# Substitutions in a minibinder against ribose-5-phosphate isomerase B

The binder covers a patch of ribose-5-phosphate isomerase B where two helical stretches meet neighbouring loops, presenting a mix of aromatic, nonpolar and charged side chains. The binder has 65 residues and touches this surface with two helices. All structures and binding effects here come from computation, not measurement.

Target: MADSCPVRVYLGADHAGFELKNHLVEHLREQGHEVTDVGPAEYDPADDYPAFCVEAARRVVADEGSLGIVIGGSGNGEQIAANKVPGARAGLAWSVETAKLTREHNHAQLIGVGARMHTTEQAVEIVEAFLATEPSPDERHGRRVRQLLDYERTGTPPALP

Starting binder: GLSPEKRARAEAIEREYKAVAIEFQRLAYQIKFEGGPNVPELKREAMRLDRALNELSIALYRLRQ

Predicted complex (target, then binder):
């Protein structure tokens, strides 16, 4: 396995993602990444997904160059919650290809992953692909990201074509 | 589409998923609102059911491929 550059990574989850989060924390640390487990620290079957996912996204935005993984049953709610944080871009990643594309084309700093959608081994491959992929320098992608950031900052929607 | 055999298996998995989900939610409610000296044991059982939900969901997803 080729080594990737070490990355600062933040992980958050709800109860459905608890065990996968813990596995990923250990796995990514073994690979040399600087991993912060945002929580939960203890299994709580009644927890709600937004708190740890929003906090993971807040930390990623505040720590330029870092990445994040938010984990739940399907990953949908987790990436939605992360996207409520100003400056955060979270893609839903359900395959190695979608993980690469959201990093490359959307400059996503986070992905949502579904513990009920993938085996642990599949989820590891998805996360590794995301962490190893660099954002594309193609002007189109940066331009589109700026449109999102400008809308978020100003409330002025991008012009219709 | 699914063959009749795969459709019947998917329906069986869905029934089991719903039954496990109901029990999981009952335990989660009990842990949160009733408490008691056996909460650690109830959490272990809830985690086991949560793991079962993951496995059933993955199995169902694979049948639909």
């Amino acid at each position: 396995m080729a080594d990737s550059c070490p990355v600062r990574v933040y992980l958050g989850a709800d109860h459905a993602g608890f065990e996968l989060k813990n596995h990923l924390v250990e796995h990514l640390r073994e690979q040399g990444h600087e991993v912060t487990d945002v929580g939960p620290a203890e299994y709580d079957p009644a927890d709600d997904y937004p708190a740890f996912c929003v906090e993971a996204a807040r930390r990623v935005v505040a720590d330029e160059g870092s990445l994040g993984i938010v984990i739940g049953g399907s990953g949908n709610g987790e990436q939605i919650a992360a996207n409520k944080v100003p400056g955060a871009r979270a893609g839903l990643a359900w395959s190695v290809e979608t993980a690469k594309l959201t990093r490359e084309h959307n400059h996503a700093q986070l992905i949502g992953v579904g513990a009920r959608m993938h085996t642990t081994e599949q989820a590891v491959e998805i996360v590794e692909a995301f962490l190893a992929t660099e954002p594309s320098p193609d002007e189109r992608h940066g331009r589109r990201v700026r449109q999102l950031l400008d809308y978020e900052r100003t409330g002025t929607p991008p012009a219709l074509p | 589409g699914l063959s009749p055999e795969k459709r019947a298996r998917a329906e069986a998995i869905e029934r089991e998923y719903k039954a496990v989900a109901i029990e999981f939610q009952r335990l989660a409610y009990q842990i949160k609102f009733e408490g008691g000296p056996n909460v650690p044991e109830l959490k272990r059982e809830a985690m086991r059911l949560d793991r079962a939900l993951n496995e059933l969901s993955i199995a169902l997803y694979r049948l639909r491929q």

Each variant is built from the current lead, initially the starting binder, and compared with it.

## Variant 1

Problem: Binder A46, in helix 2, packs against target P45 and hydrogen-bonds through its backbone to target Y43. What does A to W at position 46 do?

Solution: The predicted loss is large. No reliable binding pose emerges, probably because tryptophan cannot fit so close to the target loop.

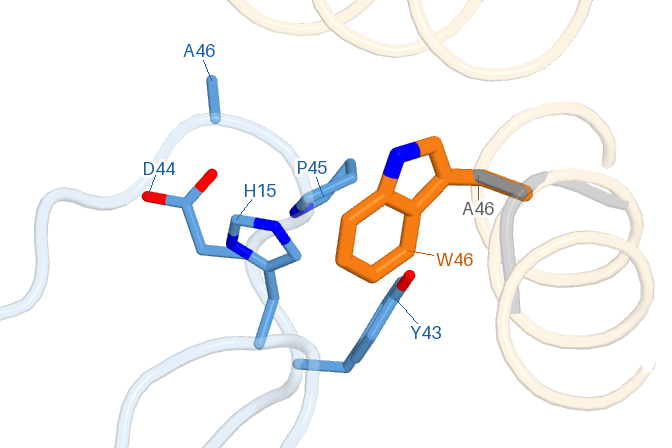
A to W at position 46, overlaid on the earlier pose near target Y43 and P45, with the old side chain gray, the new one orange and target residues blue. Each close-up shows one of several predicted models, with close polar atoms joined by dashes; the text follows the consensus of the predictions, so the two can differ.

## Variant 2

Problem: Binder S57, in helix 2, touches target R116 and hydrogen-bonds to its backbone. How does S to D at position 57 fare?

Solution: It ranks far worse, with no dependable pose. Despite the nearby arginine, a carboxylate may be too bulky here, and it cannot donate a hydrogen bond as serine can.

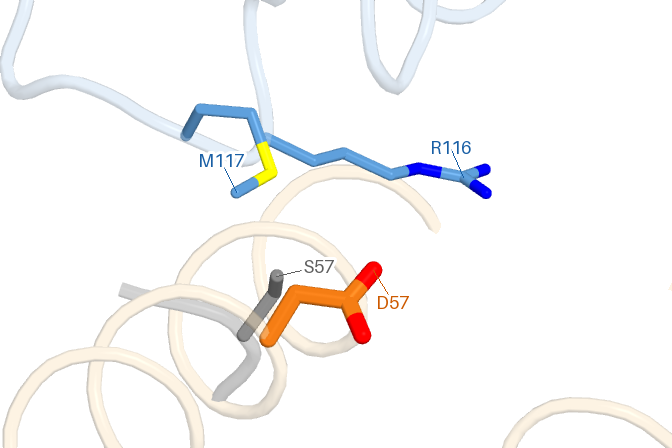
S to D at position 57, near target R116 and M117.

## Variant 3

Problem: Binder L53, in helix 2, lies against target R116. What follows from L to F at position 53?

Solution: A predicted loss. Phenylalanine still touches R116, and binder A46 gains contact with target Y43, but binder S57 loses its hydrogen bond. The ring may shift the helix.

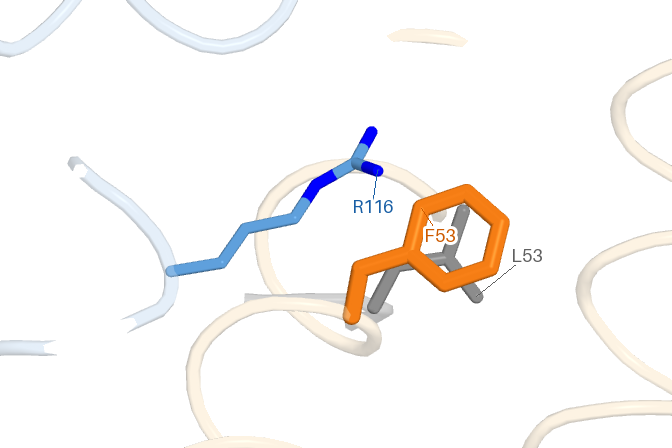
L to F at position 53, beside target R116.

## Variant 4

Problem: Binder A28, in helix 1, touches target P45 and A46. Binder D50, in helix 2, hydrogen-bonds to target Y43 and forms a salt bridge with target R116. What about A to I at position 28 with D to R at position 50?

Solution: The pair ranks far worse and cannot be placed reliably. Arginine could repel R116 and isoleucine could crowd the loop, but their effects are not separated.

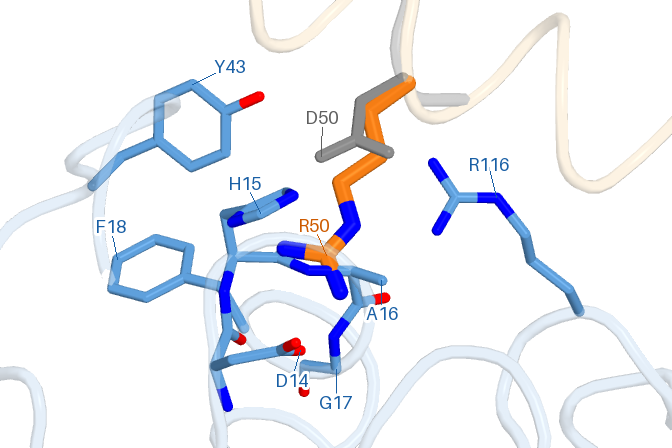
D to R at position 50, overlaid on the earlier pose near target H15, Y43 and R116.

## Variant 5

Problem: Binder S57 hydrogen-bonds to the backbone of target R116. What does S to G at position 57 do?

Solution: It brings a predicted gain and becomes the current lead. Glycine only grazes R116, but binder D50 now touches target H15, binder N54 hydrogen-bonds to the target A16 backbone, and the backbones of binder I58 and target R116 hydrogen-bond. Removing the side chain probably lets the helix settle closer.

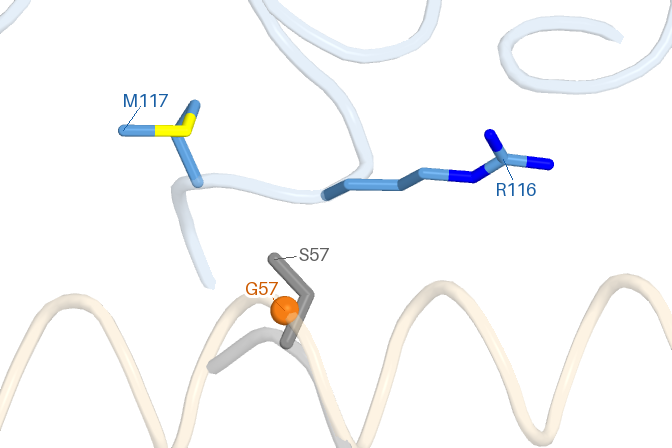
S to G at position 57, near target R116 and M117.

## Variant 6

Problem: Binder M47, in helix 2, rests on target F18, E19 and Y43, and binder L53 on target R116. How do M to F at position 47 and L to F at position 53 fare together?

Solution: They rank far worse. Binder F47 misses target F18, binder N54 loses its hydrogen bonds to target A16 and R116, and target P45 trades contact with binder A28 for binder I31. The rigid rings may displace the helix, though neither can be blamed alone.

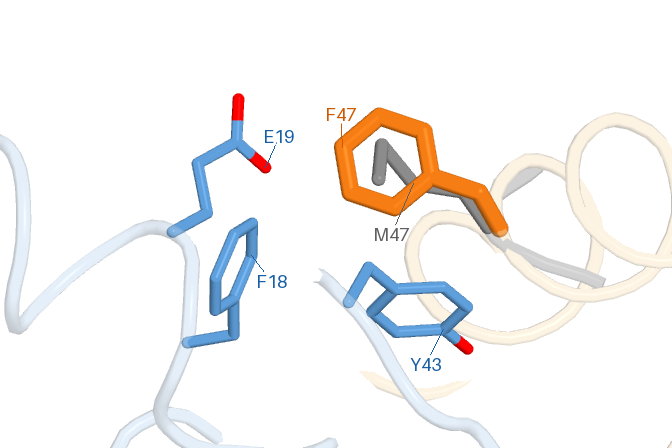
M to F at position 47, beside target F18, E19 and Y43.

## Variant 7

Problem: Binder F24, in helix 1, packs against target H15 and P45. What comes of F to W at position 24?

Solution: The variant ranks worse. Tryptophan keeps both contacts and adds a hydrogen bond to target Y43, but binder A28 loses touch with target A46. The larger ring may push helix 1 outward.

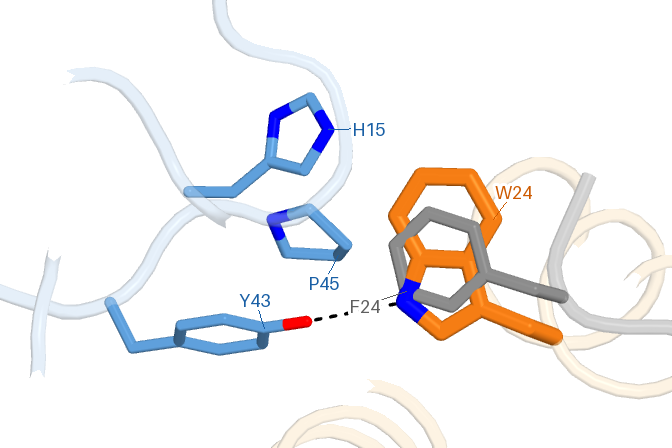
F to W at position 24, beside target H15, Y43 and P45.

## Variant 8

Problem: Binder N54, in helix 2, touches target A115 and hydrogen-bonds to target R116 and the target A16 backbone. What does N to E at position 54 do?

Solution: It causes a large predicted loss. Glutamate merely rests on R116, and binder D50 loses contact with target H15. This site seems to need a hydrogen-bond donor, which glutamate lacks.

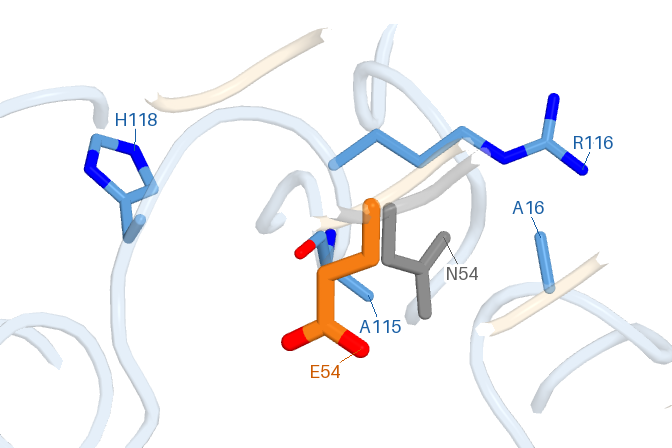
N to E at position 54, near target A16, A115, R116 and H118.

## Variant 9

Problem: Binder Y17, in helix 1, hydrogen-bonds to target R116, which binder L53 also touches. What follows from Y to G at position 17 with L to V at position 53?

Solution: The variant ranks far worse, and its placement is uncertain. Both side chains shrink, plausibly leaving R116 unsupported, and glycine may also weaken the helix.

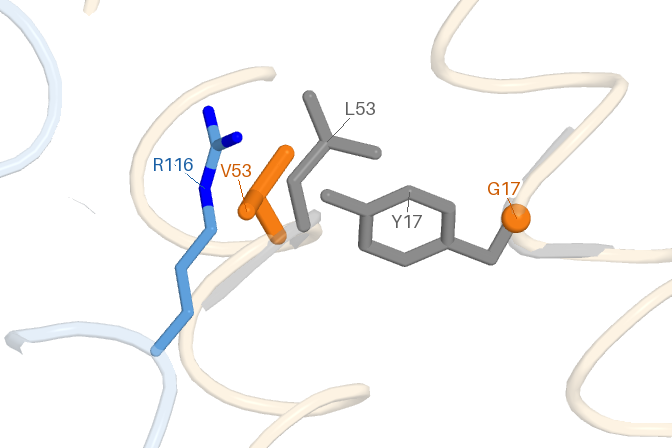
Y to G at position 17 and L to V at position 53, overlaid on the earlier pose beside target R116.

## Variant 10

Problem: Binder Y17 and L53 both contact target R116. What about Y to H at position 17 with L to D at position 53?

Solution: The result is a large predicted loss, with no trustworthy pose. Histidine may fall short of R116, and aspartate gives up leucine's nonpolar surface. Either could be responsible.

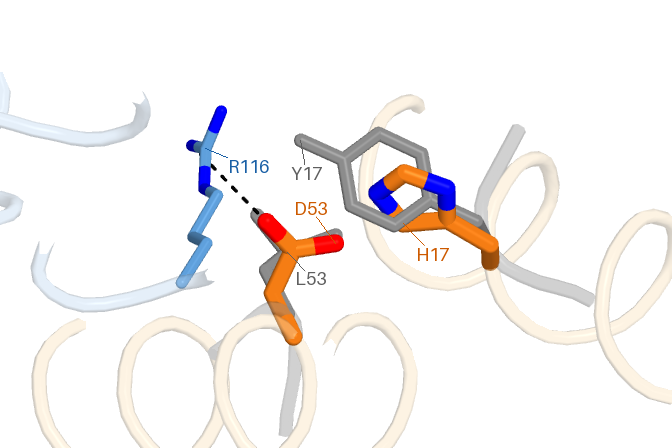
Y to H at position 17 and L to D at position 53, beside target R116.

## Variant 11

Problem: Binder A46 sits against target Y43 and P45. How does A to F at position 46 fare?

Solution: It ranks far worse and finds no convincing pose. As with tryptophan, the likely cause is too little room for a ring.

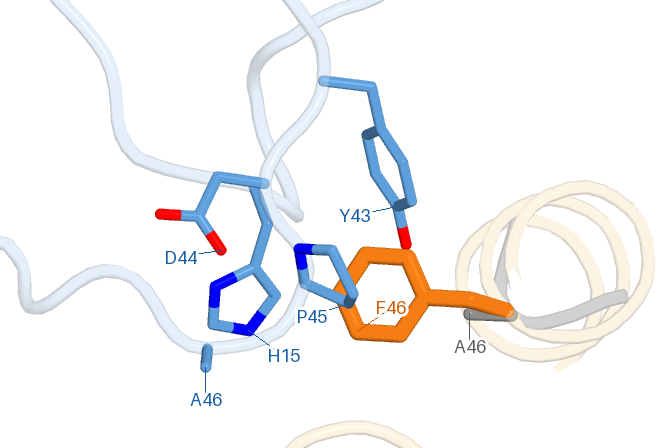
A to F at position 46, overlaid on the earlier pose near target Y43, D44 and P45.

## Variant 12

Problem: Binder D50 contacts target H15, Y43 and R116, while binder N54 contacts target A16, A115 and R116. What do D to E at position 50 and N to R at position 54 do?

Solution: Together they rank better and become the current lead, which retains G57. Binder E50 keeps the hydrogen bond and salt bridge and also touches target A16. Binder R54 gives up asparagine's hydrogen bonds for new ones to target T120 and the backbones of target A115 and H118. Longer reach probably helps, but the credit cannot be divided.

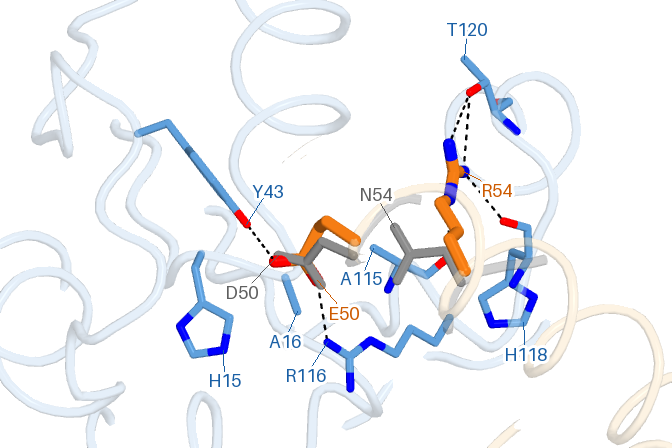
D to E at position 50 and N to R at position 54, among target A16, Y43, A115, R116, H118 and T120.

## Variant 13

Problem: Binder G57 only brushes target R116. What comes of G to D at position 57?

Solution: The predicted loss is large, with no reliable pose. Aspartate probably blocks the close approach that glycine permits.

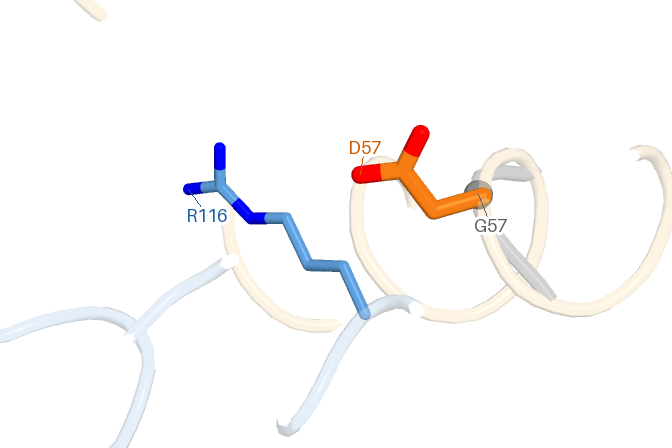
G to D at position 57, overlaid on the earlier pose beside target R116.

## Variant 14

Problem: Binder R51, in helix 2, forms a salt bridge with target E19. What does R to E at position 51 do?

Solution: It ranks worse. The glutamate makes no lasting contact with the target, presumably because like charges now face each other.

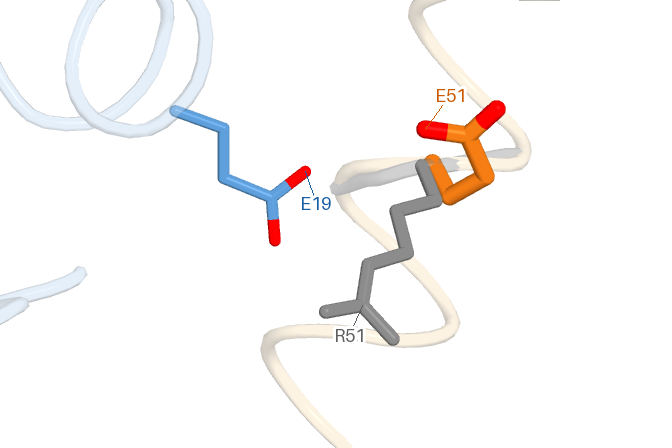
R to E at position 51, near target E19.

## Variant 15

Problem: Binder R51 pairs with target E19, and binder Y61, in helix 2, touches target M117. How does R to E at position 51 fare with Y to W at position 61?

Solution: A predicted loss results. Tryptophan keeps M117 and reaches target W94, but binder E51 is disengaged and binder M47 loses target F18. The missing salt bridge could explain the outcome, leaving tryptophan's own effect unclear.

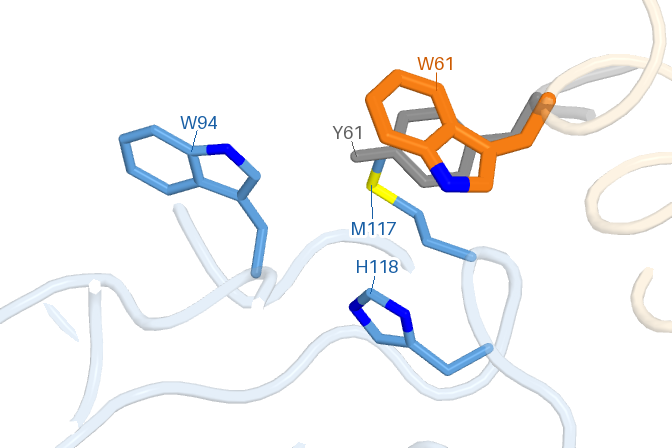
Y to W at position 61, near target W94, M117 and H118.

## Variant 16

Problem: Binder E50 touches target H15 and A16, hydrogen-bonds to target Y43 and pairs with target R116. What follows from E to I at position 50?

Solution: It ranks far worse and cannot be positioned with confidence. Isoleucine offers neither hydrogen bond nor charge, which probably leaves these polar partners unsatisfied.

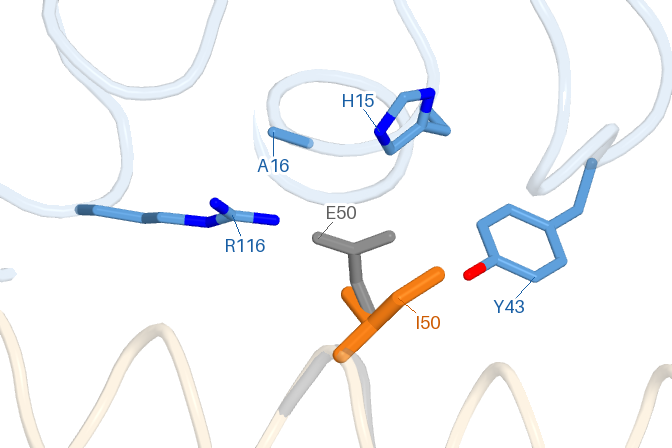
E to I at position 50, overlaid on the earlier pose near target H15, A16, Y43 and R116.

## Variant 17

Problem: Binder M47 covers target F18, E19 and Y43, and binder R51 pairs with E19. What about M to E at position 47 with R to E at position 51?

Solution: The pair brings a large predicted loss and no dependable pose. The drop exceeds that from position 51 alone, suggesting that an acid at 47 adds repulsion or sacrifices nonpolar packing.

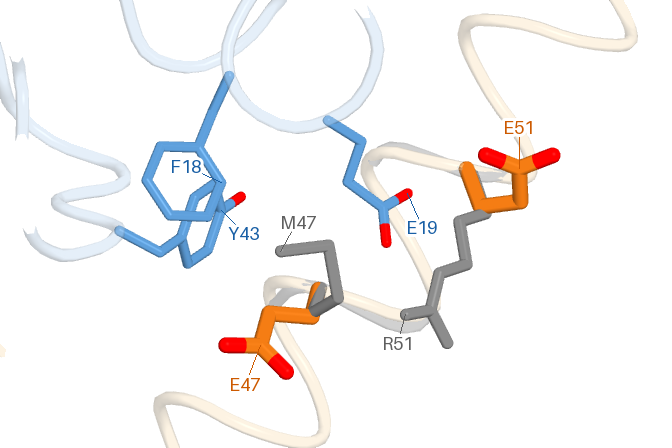
M to E at position 47 and R to E at position 51, overlaid on the earlier pose near target F18, E19 and Y43.

## Variant 18

Problem: Binder I58, in helix 2, packs against target H118 and T119 and shares a backbone hydrogen bond with target R116. What does I to Y at position 58 do?

Solution: It ranks far worse. Tyrosine keeps those contacts, touches target M117 and hydrogen-bonds to target Q122, so the contacts do not explain the result.

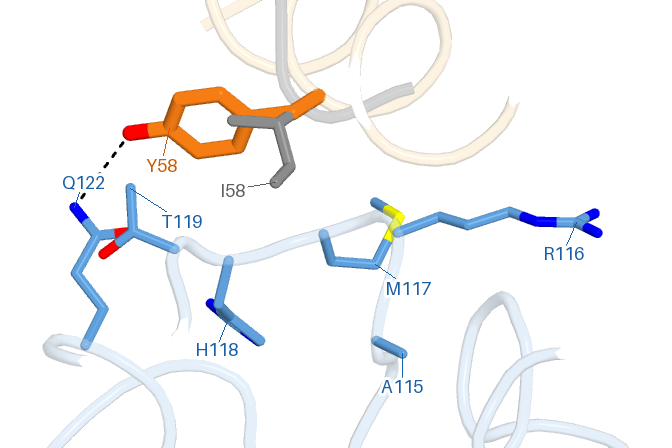
I to Y at position 58, beside target R116, M117, H118, T119 and Q122.

## Variant 19

Problem: Binder R54 hydrogen-bonds to target T120 and the backbones of target A115 and H118. How does R to K at position 54 fare?

Solution: A large predicted loss follows, with no credible pose. Lysine keeps the charge, but its amine probably cannot span the partners that arginine's broad guanidinium group reaches.

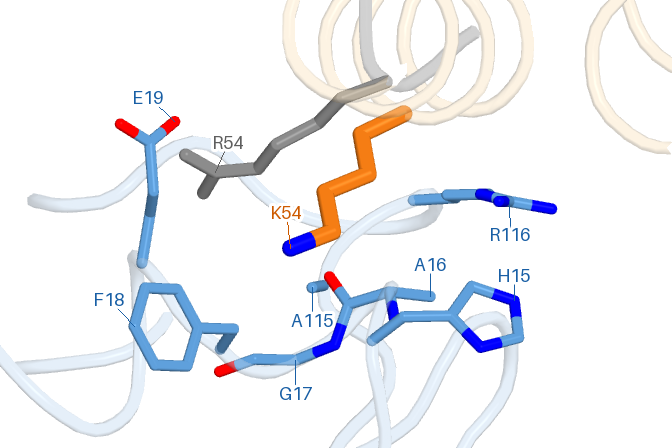
R to K at position 54, overlaid on the earlier pose near target A16, A115 and R116.

## The final design

The best design is variant 12, carrying S to G at position 57, D to E at position 50 and N to R at position 54. It ranks far better than the starting binder, and its interface is predicted with confidence.

Final binder: GLSPEKRARAEAIEREYKAVAIEFQRLAYQIKFEGGPNVPELKREAMRLERALRELGIALYRLRQ

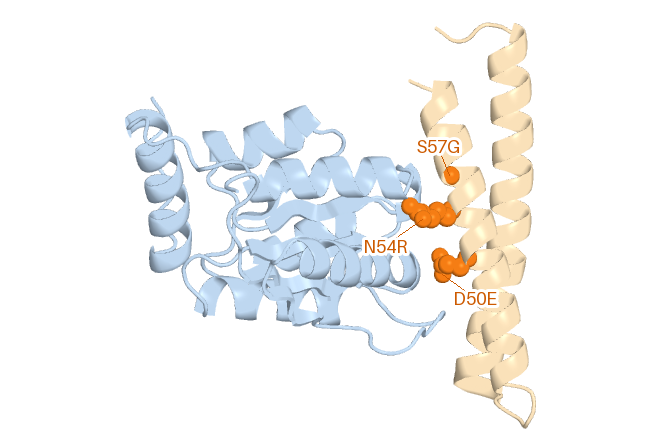
The final complex, with the target pale blue, the binder pale orange and side chains that differ from the start as orange spheres.

## What this target wants

The predictions favor a binder arranged around target R116. An acid at binder position 50 links R116 with target Y43, and arginine at 54 donates hydrogen bonds around target A115, H118 and T120. Binder Y17 and L53 flank R116, although Y17 is changed only in combination. Glycine at 57 appears to allow a close fit.

Around this core, they favor alanine at binder position 46 against the target loop, arginine at 51 opposite target E19, and the original nonpolar side chains at 24, 47 and 58.

They disfavor rings at binder positions 46, 53 and 58, tryptophan at 24, acids at 51, 54 and 57, isoleucine at 50 and lysine at 54. On this surface, extra contacts from a larger side chain do not guarantee a predicted gain.